# Editing an antibody Fv against a Kutzneria carrier domain

The target is a carrier domain-containing protein from Kutzneria.

Target sequence: MSSISEQTYQELASVILQCGGITVSIHRLSHRGTTFADIGVDSLGMLAVVRELEHRRRVDLGATAAQDCRTPHQLMSRLCEACDGEV

Starting Fv, with VH and VL each numbered sequentially: VH: QVQLVQSGAEVKKPGASVKVSCKASGYTFTAYIINWVRQATGQGLEWMGGMDPADGETGYAQKFQGRVTMTTNTAISTAYMELSSLRSEDTAVYYCVRIGYFEVNGEDTYALDPWGQGTLVTVSS VL: QSVLTQPPSASGTPGQRVTISCSGSSSKFANYPVSWYQQLPGTAPKLLIYSNDERFSGVPDRFSGSKSGTSASLAIGGLQSEDEADYYCAATDNSLLPTWVFGGGTRLTVL

In silico complex, binder last:
Amino acid sequence: MSSISEQTYQELASVILQCGGITVSIHRLSHRGTTFADIGVDSLGMLAVVRELEHRRRVDLGATAAQDCRTPHQLMSRLCEACDGEV
Amino acid sequence: QVQLVQSGAEVKKPGASVKVSCKASGYTFTAYIINWVRQATGQGLEWMGGMDPADGETGYAQKFQGRVTMTTNTAISTAYMELSSLRSEDTAVYYCVRIGYFEVNGEDTYALDPWGQGTLVTVSS
Amino acid sequence: QSVLTQPPSASGTPGQRVTISCSGSSSKFANYPVSWYQQLPGTAPKLLIYSNDERFSGVPDRFSGSKSGTSASLAIGGLQSEDEADYYCAATDNSLLPTWVFGGGTRLTVL
């Protein structure tokens, strides 16, 4: 059973702000219906977000992560699995 | 410590407006939705609406549509609720409350935490 | 607006177990997580139970929650005089800007 911590969503919100200048609540990020497009993160923004998360966590999310992960939940799940963050 | 601290009690006449403030501390203000809930003396809790400080979106209970306005000043981490055209039945304690995020069994869940201390608004002639 | 139904009052003696029910009229509430709040006299409500049965930090284990279908329950075992308070259930929808509904509240008296 995997879950995504409050701190992980807080980090994603921070990365989105840093990379794209976009302020978003963790409530919106954690909502399963939210896409990165809804937030205003385009394909270049996704590359920046993925790269920054890889840097902070010292992990490899895969060459296609920015394309594969359309939602914050998908990206955070992939991040948690890469970090052995499954609980 | 996560806290919500509200402005002091107000006494108003029918037809006036009231604006209650709610200052947040101990967390990133734009990360969480703020709700407003009221409670008339000896009565239950009544949800009035909510506001996402990150993008300014609001949602109001149908009963208060047209009379309530919820705003924020993110620079000072403060939420506001303004209720207009006051009547005697608007006499109540008004609470601000944050929607907290919790994770349970792979599911995201939400609950109301913390609550402000409440602001008594009395409407009398 | 939908309201969750609670009994208006409940009572027990110290050491006993009391339950407080909370039921919704809509089948949609079968899928909505329920939270419970305690309001001591003269104070703001505070969170007891979230996600149907999870105790909030610092809440004694004699408080427990459950949910089945559109009905939820708060149980208080080993009843103590300080448990005398009003208790509210609440539910929220699964929307981007959630709406909330409260039960009418239950006044618990410890005899």

All structures, and the effects of edits inferred from them, are computed predictions rather than measurements.

## CDR-H3 and CDR-L2

The first variant is VH Y110P, in CDR-H3. The bottom line is much poorer predicted binding. VH Tyr110 lies against target His27 and hydrogen-bonds to target Ser30, whereas the proline version cannot be placed reliably on the target. Proline has neither the aromatic ring nor the hydroxyl, and it restricts the backbone, so lost contacts and a distorted loop are both plausible causes.

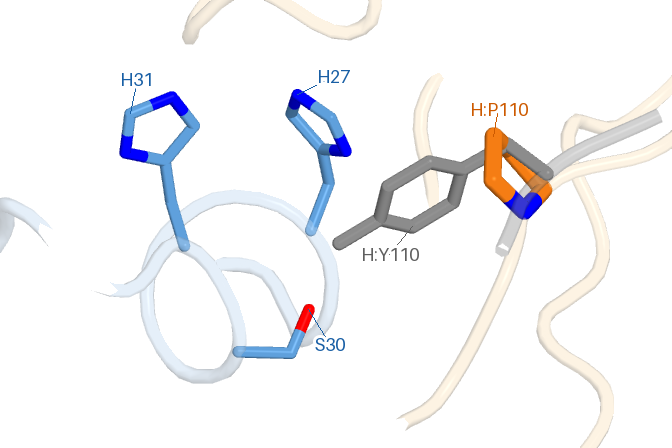
VH Y110P, with the old side chain in gray, the new one in orange, and target His27, Ser30 and His31 in blue. Only one of the repeated predictions is pictured each time, with dashes for its possible hydrogen bonds; the text goes by what most predictions agree on, which may be fewer bonds.

The binder bearing VH G106L, also in CDR-H3, is predicted to engage the target more tightly than the starting design. Both residues hydrogen-bond to target Arg32 through the backbone, and leucine adds no contact itself. Nearby, VH Tyr101 and Glu103 gain contacts with target Ser5 while giving up some with Ile4 and Ser3. Replacing a flexible glycine may therefore act by repositioning the loop. G106L is carried forward.

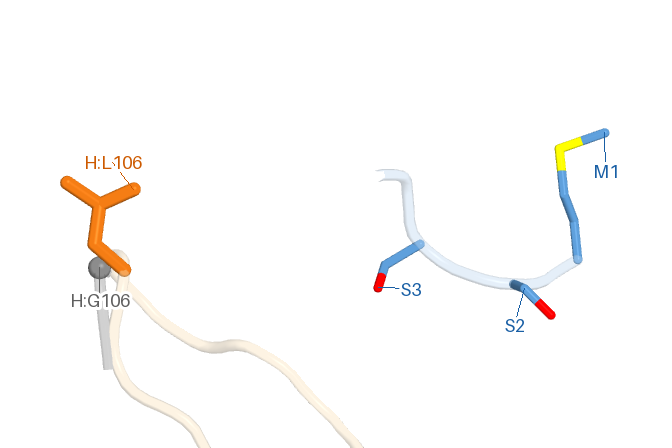
VH G106L with target Met1, Ser2 and Ser3.

VL N52D, in CDR-L2, looks like a step backward in the prediction. Neither asparagine nor aspartate keeps a steady contact with the target, yet CDR-H3 rearranges: VH Tyr101 leaves target Ser5 and Tyr9, and VH Val104 meets Tyr9 instead. The added negative charge may act indirectly, but the contacts do not show how. VL Asn52 stays.

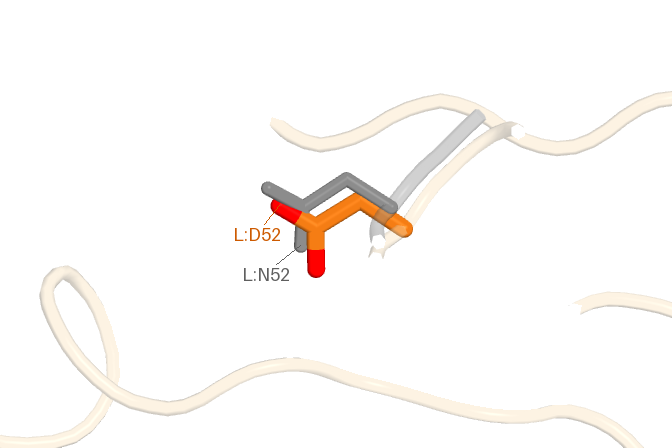
VL N52D, with no target residue close enough to draw.

## Around target Ile26, His27 and Ser30

After VH Y32A in CDR-H1 and VL L96Y in CDR-L3, predicted affinity is greatly reduced. VH Tyr32 hydrogen-bonds to target Glu6 and Gln10 and rests on Ile26, bridging two helical segments. VL Leu96 touches target His31 and makes a backbone hydrogen bond to His27. The variant has no dependable binding arrangement. Alanine cannot form that bridge, and tyrosine may crowd the leucine's site, but the two effects cannot be separated.

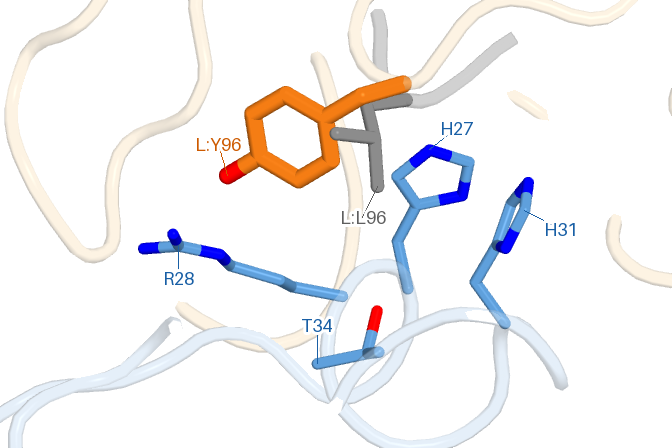
VL L96Y with target His27, Arg28, His31 and Thr34.

The computed outcome of VH Y110N is a large loss of engagement. Asparagine can form hydrogen bonds and leaves the backbone freer than proline does, yet no convincing complex emerges here either. Proline's rigidity is thus unlikely to be the whole story. Both results suggest a need for tyrosine's ability to cover target His27 while reaching Ser30.

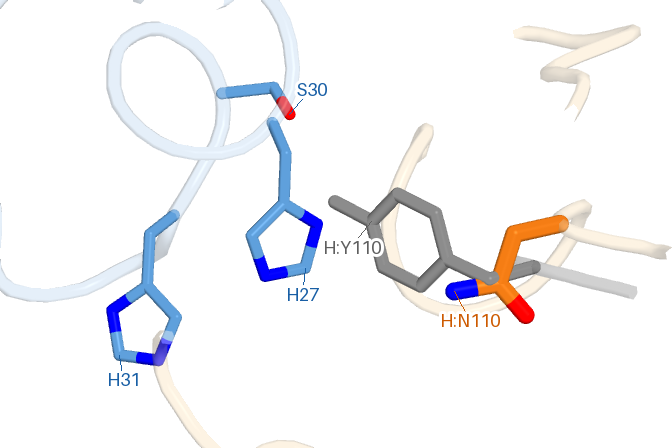
VH Y110N with target His27, Ser30 and His31.

The binder with VH D108L and Y110I is predicted to fall far short of the best design so far. In that design, VH Asp108 sits against target Ser30 and hydrogen-bonds to His73. Leucine and isoleucine offer hydrophobic surface but no side-chain hydrogen bonds, and the binder's placement becomes uncertain. Hydrophobicity alone seems insufficient for this pair of positions.

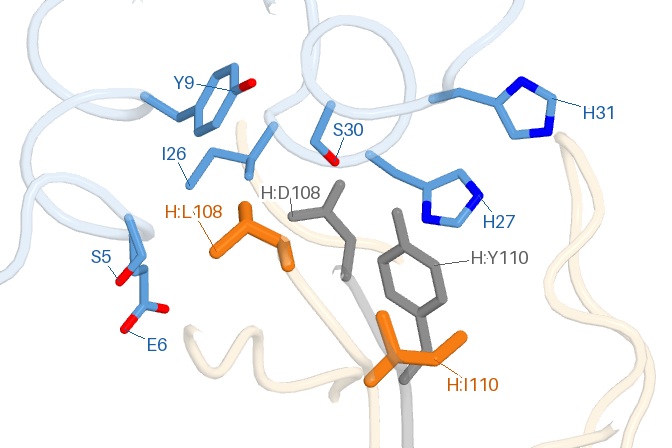
VH D108L and Y110I with target residues including Tyr9, His27 and Ser30.

For VH D108S with Y110T, the bottom line is much poorer predicted binding. Both new residues carry hydroxyls, but threonine is probably too short to replace tyrosine across target His27 and Ser30, and serine removes the aspartate's charge. There is no trustworthy complex in which to check either idea. VH Asp108 and Tyr110 both stay.

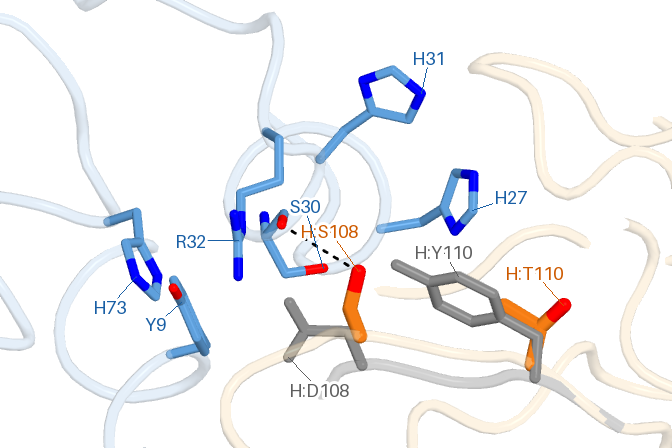
VH D108S and Y110T with target residues including His27, Ser30, Arg32 and His73.

The binder bearing VH Y101F in CDR-H3 and VL S95N in CDR-L3 is expected to engage the target more tightly than the best design so far. VH Phe101 retains tyrosine's contacts with target Ser5, Glu6, Tyr9, Ile26 and Ser30, so the hydroxyl appears dispensable. VL Asn95 only grazes target His31, where serine made a backbone hydrogen bond to His27. VL Leu96 also loses its bond to that residue, while VH Ile99 gains both packing and a backbone bond there. This shift toward VH may help, although neither edit can be credited alone. Both are carried forward.

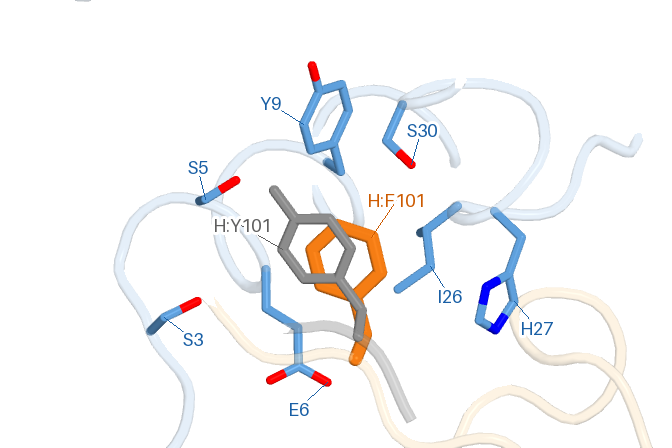
VH Y101F with target residues including Glu6, Tyr9, Ile26 and Ser30.

## The loops along target Ser25 to Arg32

VH I99V in CDR-H3, paired with VL N94I in CDR-L3, looks like a step backward in predicted binding. Valine preserves the packing and backbone hydrogen bond at target His27, though with one carbon fewer. VL Ile94 loses the asparagine's faint contact with target His31. A looser fit or the loss of a polar group could matter, but these small changes do not settle the cause.

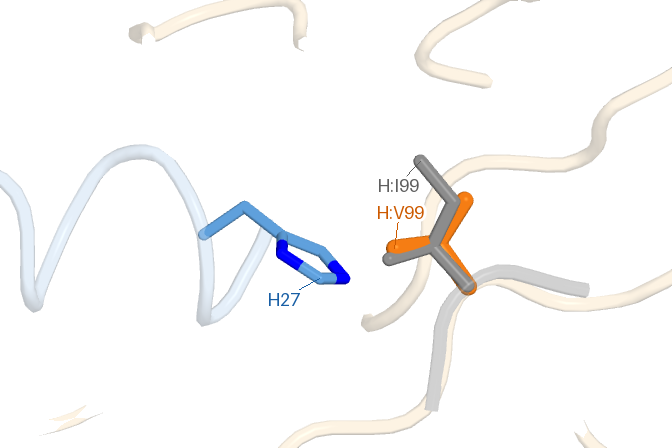
VH I99V with target His27.

Predicted affinity after VH E107F in CDR-H3, together with VL N94I, is sharply reduced. VH Glu107 forms a salt bridge with target Arg32, whereas phenylalanine finds no lasting partner. VL position 94 brushes target His31 before and after. The lost charge pair is a reasonable suspect, though N94I is never tested alone. Neither edit is kept.

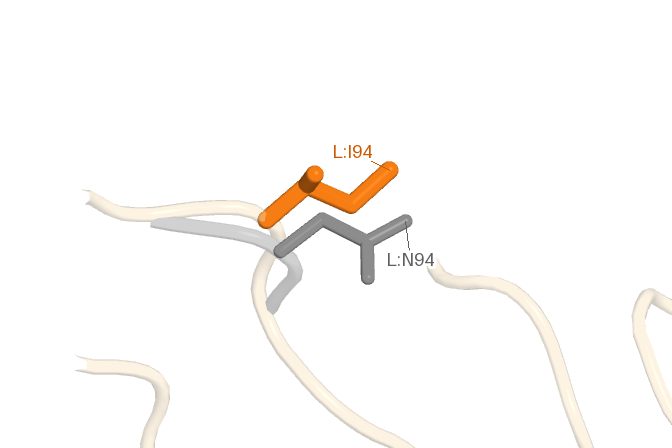
VL N94I, with no target residue near enough to be shown.

The modelled outcome of VH A31P in CDR-H1 with VH D52E in CDR-H2 is a large loss. VH Ala31 shares a backbone-to-backbone hydrogen bond with target Ile26, and VH Asp52 hydrogen-bonds to the adjacent target Ser25. The variant finds no reliable fit. Proline lacks a backbone NH and constrains the loop, while glutamate extends the acid by a carbon, so either could upset this geometry.

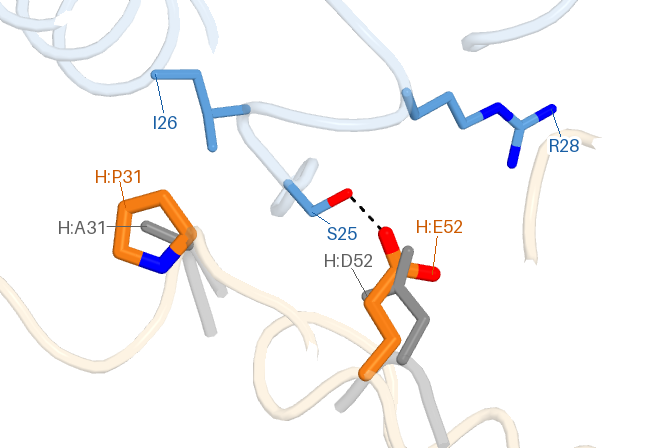
VH A31P and D52E with target Ser25, Ile26 and Arg28.

The binder with VH Y32S and F101W is predicted to underperform the best design so far by a wide margin. Its position on the target is unresolved. Serine probably cannot span target Glu6, Gln10 and Ile26 as VH Tyr32 does, and tryptophan must fit a larger ring into the neighbouring site, which also involves Glu6 and Ile26. Both edits are dropped.

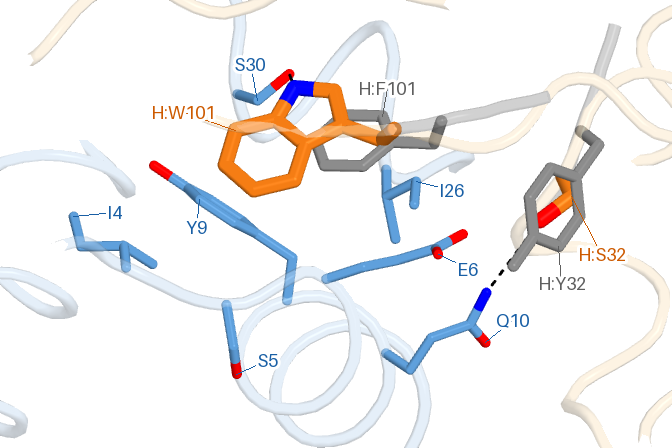
VH Y32S and F101W with target residues including Glu6, Tyr9, Gln10 and Ile26.

## CDR-H3 beside target Ser5

For VH E103Y with L106G, the bottom line is improved predicted binding. VH Tyr103 still rests against target Ser5 but gives up glutamate's hydrogen bond to its backbone. VH Leu106 has no steady target contact by this stage, and the restored glycine just reaches target Arg32. The contacts do not readily explain the gain, though an uncharged ring may suit this spot. Both edits are carried forward, showing that an earlier helpful edit can be undone as its surroundings change.

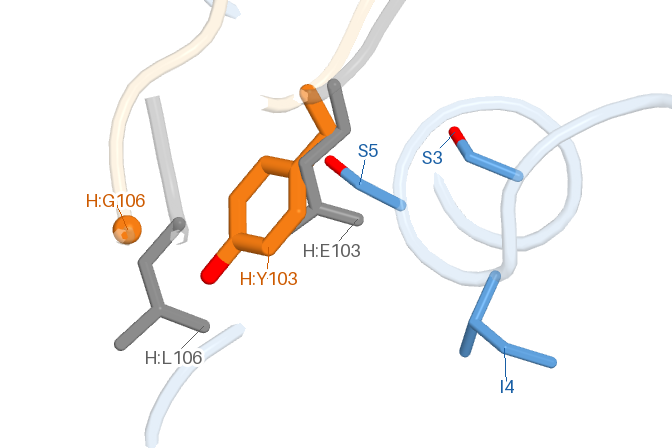
VH E103Y and L106G with target Ser3, Ile4 and Ser5.

The binder bearing VH D108Y is predicted to engage the target far less tightly than the best design so far. VH Asp108 now hydrogen-bonds to target Ser5, and tyrosine trades that bond for packing against Ser30. The aspartate has had other polar partners on the target, Arg32 at the start and later His73. This suggests that a compact acid suits the area, consistent with the leucine and serine variants.

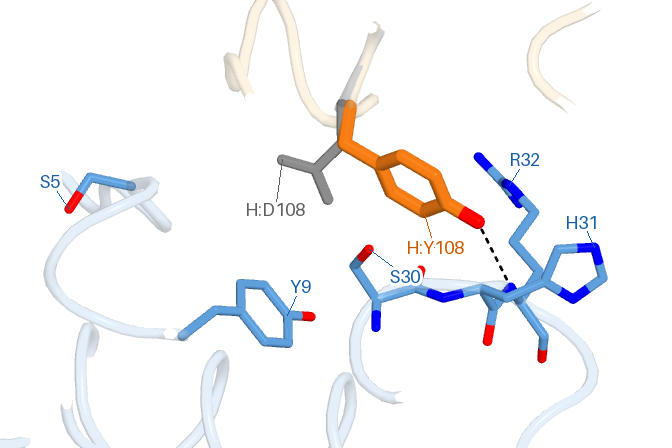
VH D108Y with target Ser5, Tyr9, Ser30, His31 and Arg32.

## CDR-H1 and the surface around target His27

VH A31L looks like an improvement in predicted binding. Leucine keeps the backbone hydrogen bond with target Ile26 and adds side-chain packing against Ile26 and Gln10. It probably fills space that alanine leaves empty, burying more surface without disturbing the backbone as proline might. A31L is carried forward.

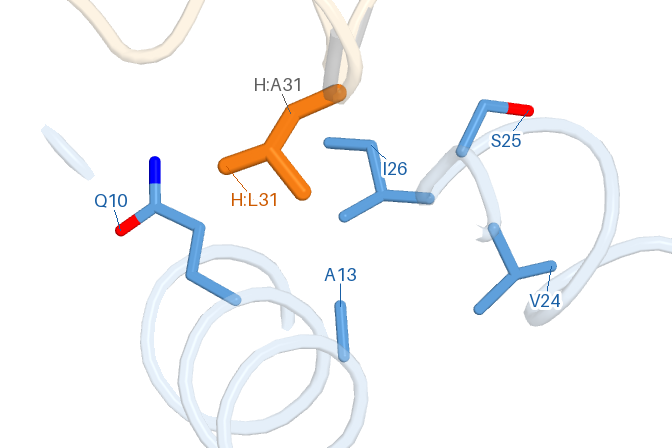
VH A31L with target Gln10, Ala13, Val24, Ser25 and Ile26.

Computed affinity after VH I33F is about unchanged. Phenylalanine lies against target His27 as isoleucine does, and VH Tyr32 and Phe101 now touch that histidine too. Extra contacts around an already well-covered residue seem to add little. VH Ile33 stays.

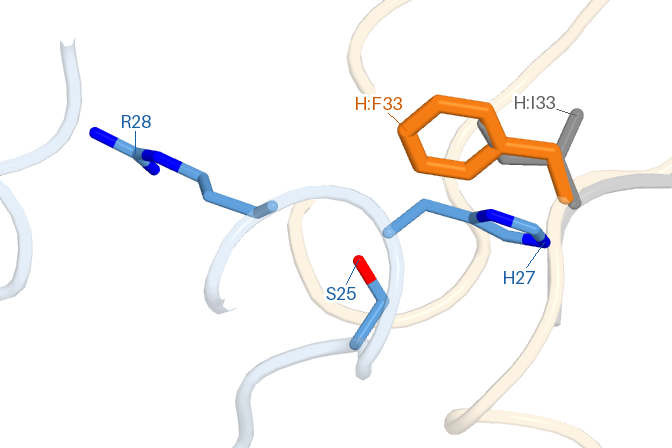
VH I33F with target Ser25, His27 and Arg28.

The predicted outcome of VH I33Y with F101W is a loss of engagement. VH Tyr33 keeps the packing at target His27 and adds a backbone hydrogen bond. VH Trp101 retains phenylalanine's contacts, reaches target Ser5 and His27, and hydrogen-bonds to Ser30. Meanwhile, VH Asp108 switches its hydrogen bond from target Ser5 to Ser30. Crowding or that rearrangement may outweigh the added contacts, and neither edit is kept.

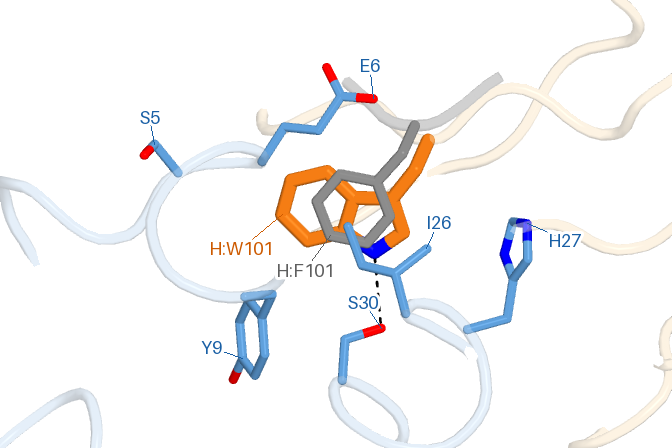
VH F101W with target Ser5, Glu6, Tyr9, Ile26, His27 and Ser30.

## The whole interface

The best design overall carries VH A31L, Y101F and E103Y, plus VL S95N. Its predicted binding is far better than that of the starting design.

Final sequence: VH: QVQLVQSGAEVKKPGASVKVSCKASGYTFTLYIINWVRQATGQGLEWMGGMDPADGETGYAQKFQGRVTMTTNTAISTAYMELSSLRSEDTAVYYCVRIGFFYVNGEDTYALDPWGQGTLVTVSS VL: QSVLTQPPSASGTPGQRVTISCSGSSSKFANYPVSWYQQLPGTAPKLLIYSNDERFSGVPDRFSGSKSGTSASLAIGGLQSEDEADYYCAATDNNLLPTWVFGGGTRLTVL

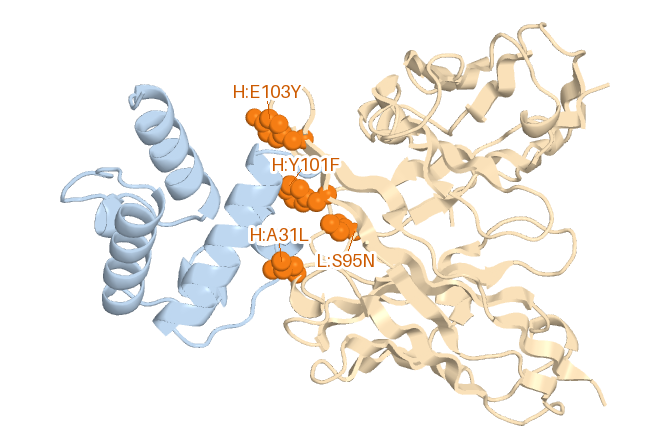
The final complex, with the target in pale blue, the binder in pale orange, and side chains that differ from the start as orange spheres.

The predictions favor a binder that holds two parts of the target together: the helix bearing Ser5, Glu6, Tyr9 and Gln10, and the stretch from Thr23 to His31. VH Tyr32 and Phe101 span both with aromatic rings, and VH Leu31 adds hydrophobic packing while preserving its backbone bond. Target His27 is covered by VH Ile33, Ile99 and Tyr110, with Tyr110 also supplying a hydrogen bond to target Ser30.

Around this core, the favored design places short acids at polar sites: VH Asp52 at target Ser25, VH Asp55 at target Arg28, and VH Asp108 at target Ser5. Of these, only Asp108 is tested alone. VL Asn94 and Leu96 hold the edge at target His31.

The predictions argue against replacing VH Tyr110 with smaller residues, exchanging VH Asp108 for a bulky ring, or adding an acid at VL position 52. Paired edits also caution against shrinking VH Tyr32, removing the charge of VH Glu107, or introducing VH Pro31, VH Glu52, VH Trp101 or VL Ile94. Added bulk fares best where it appears to fill free space and leaves existing hydrogen bonds intact.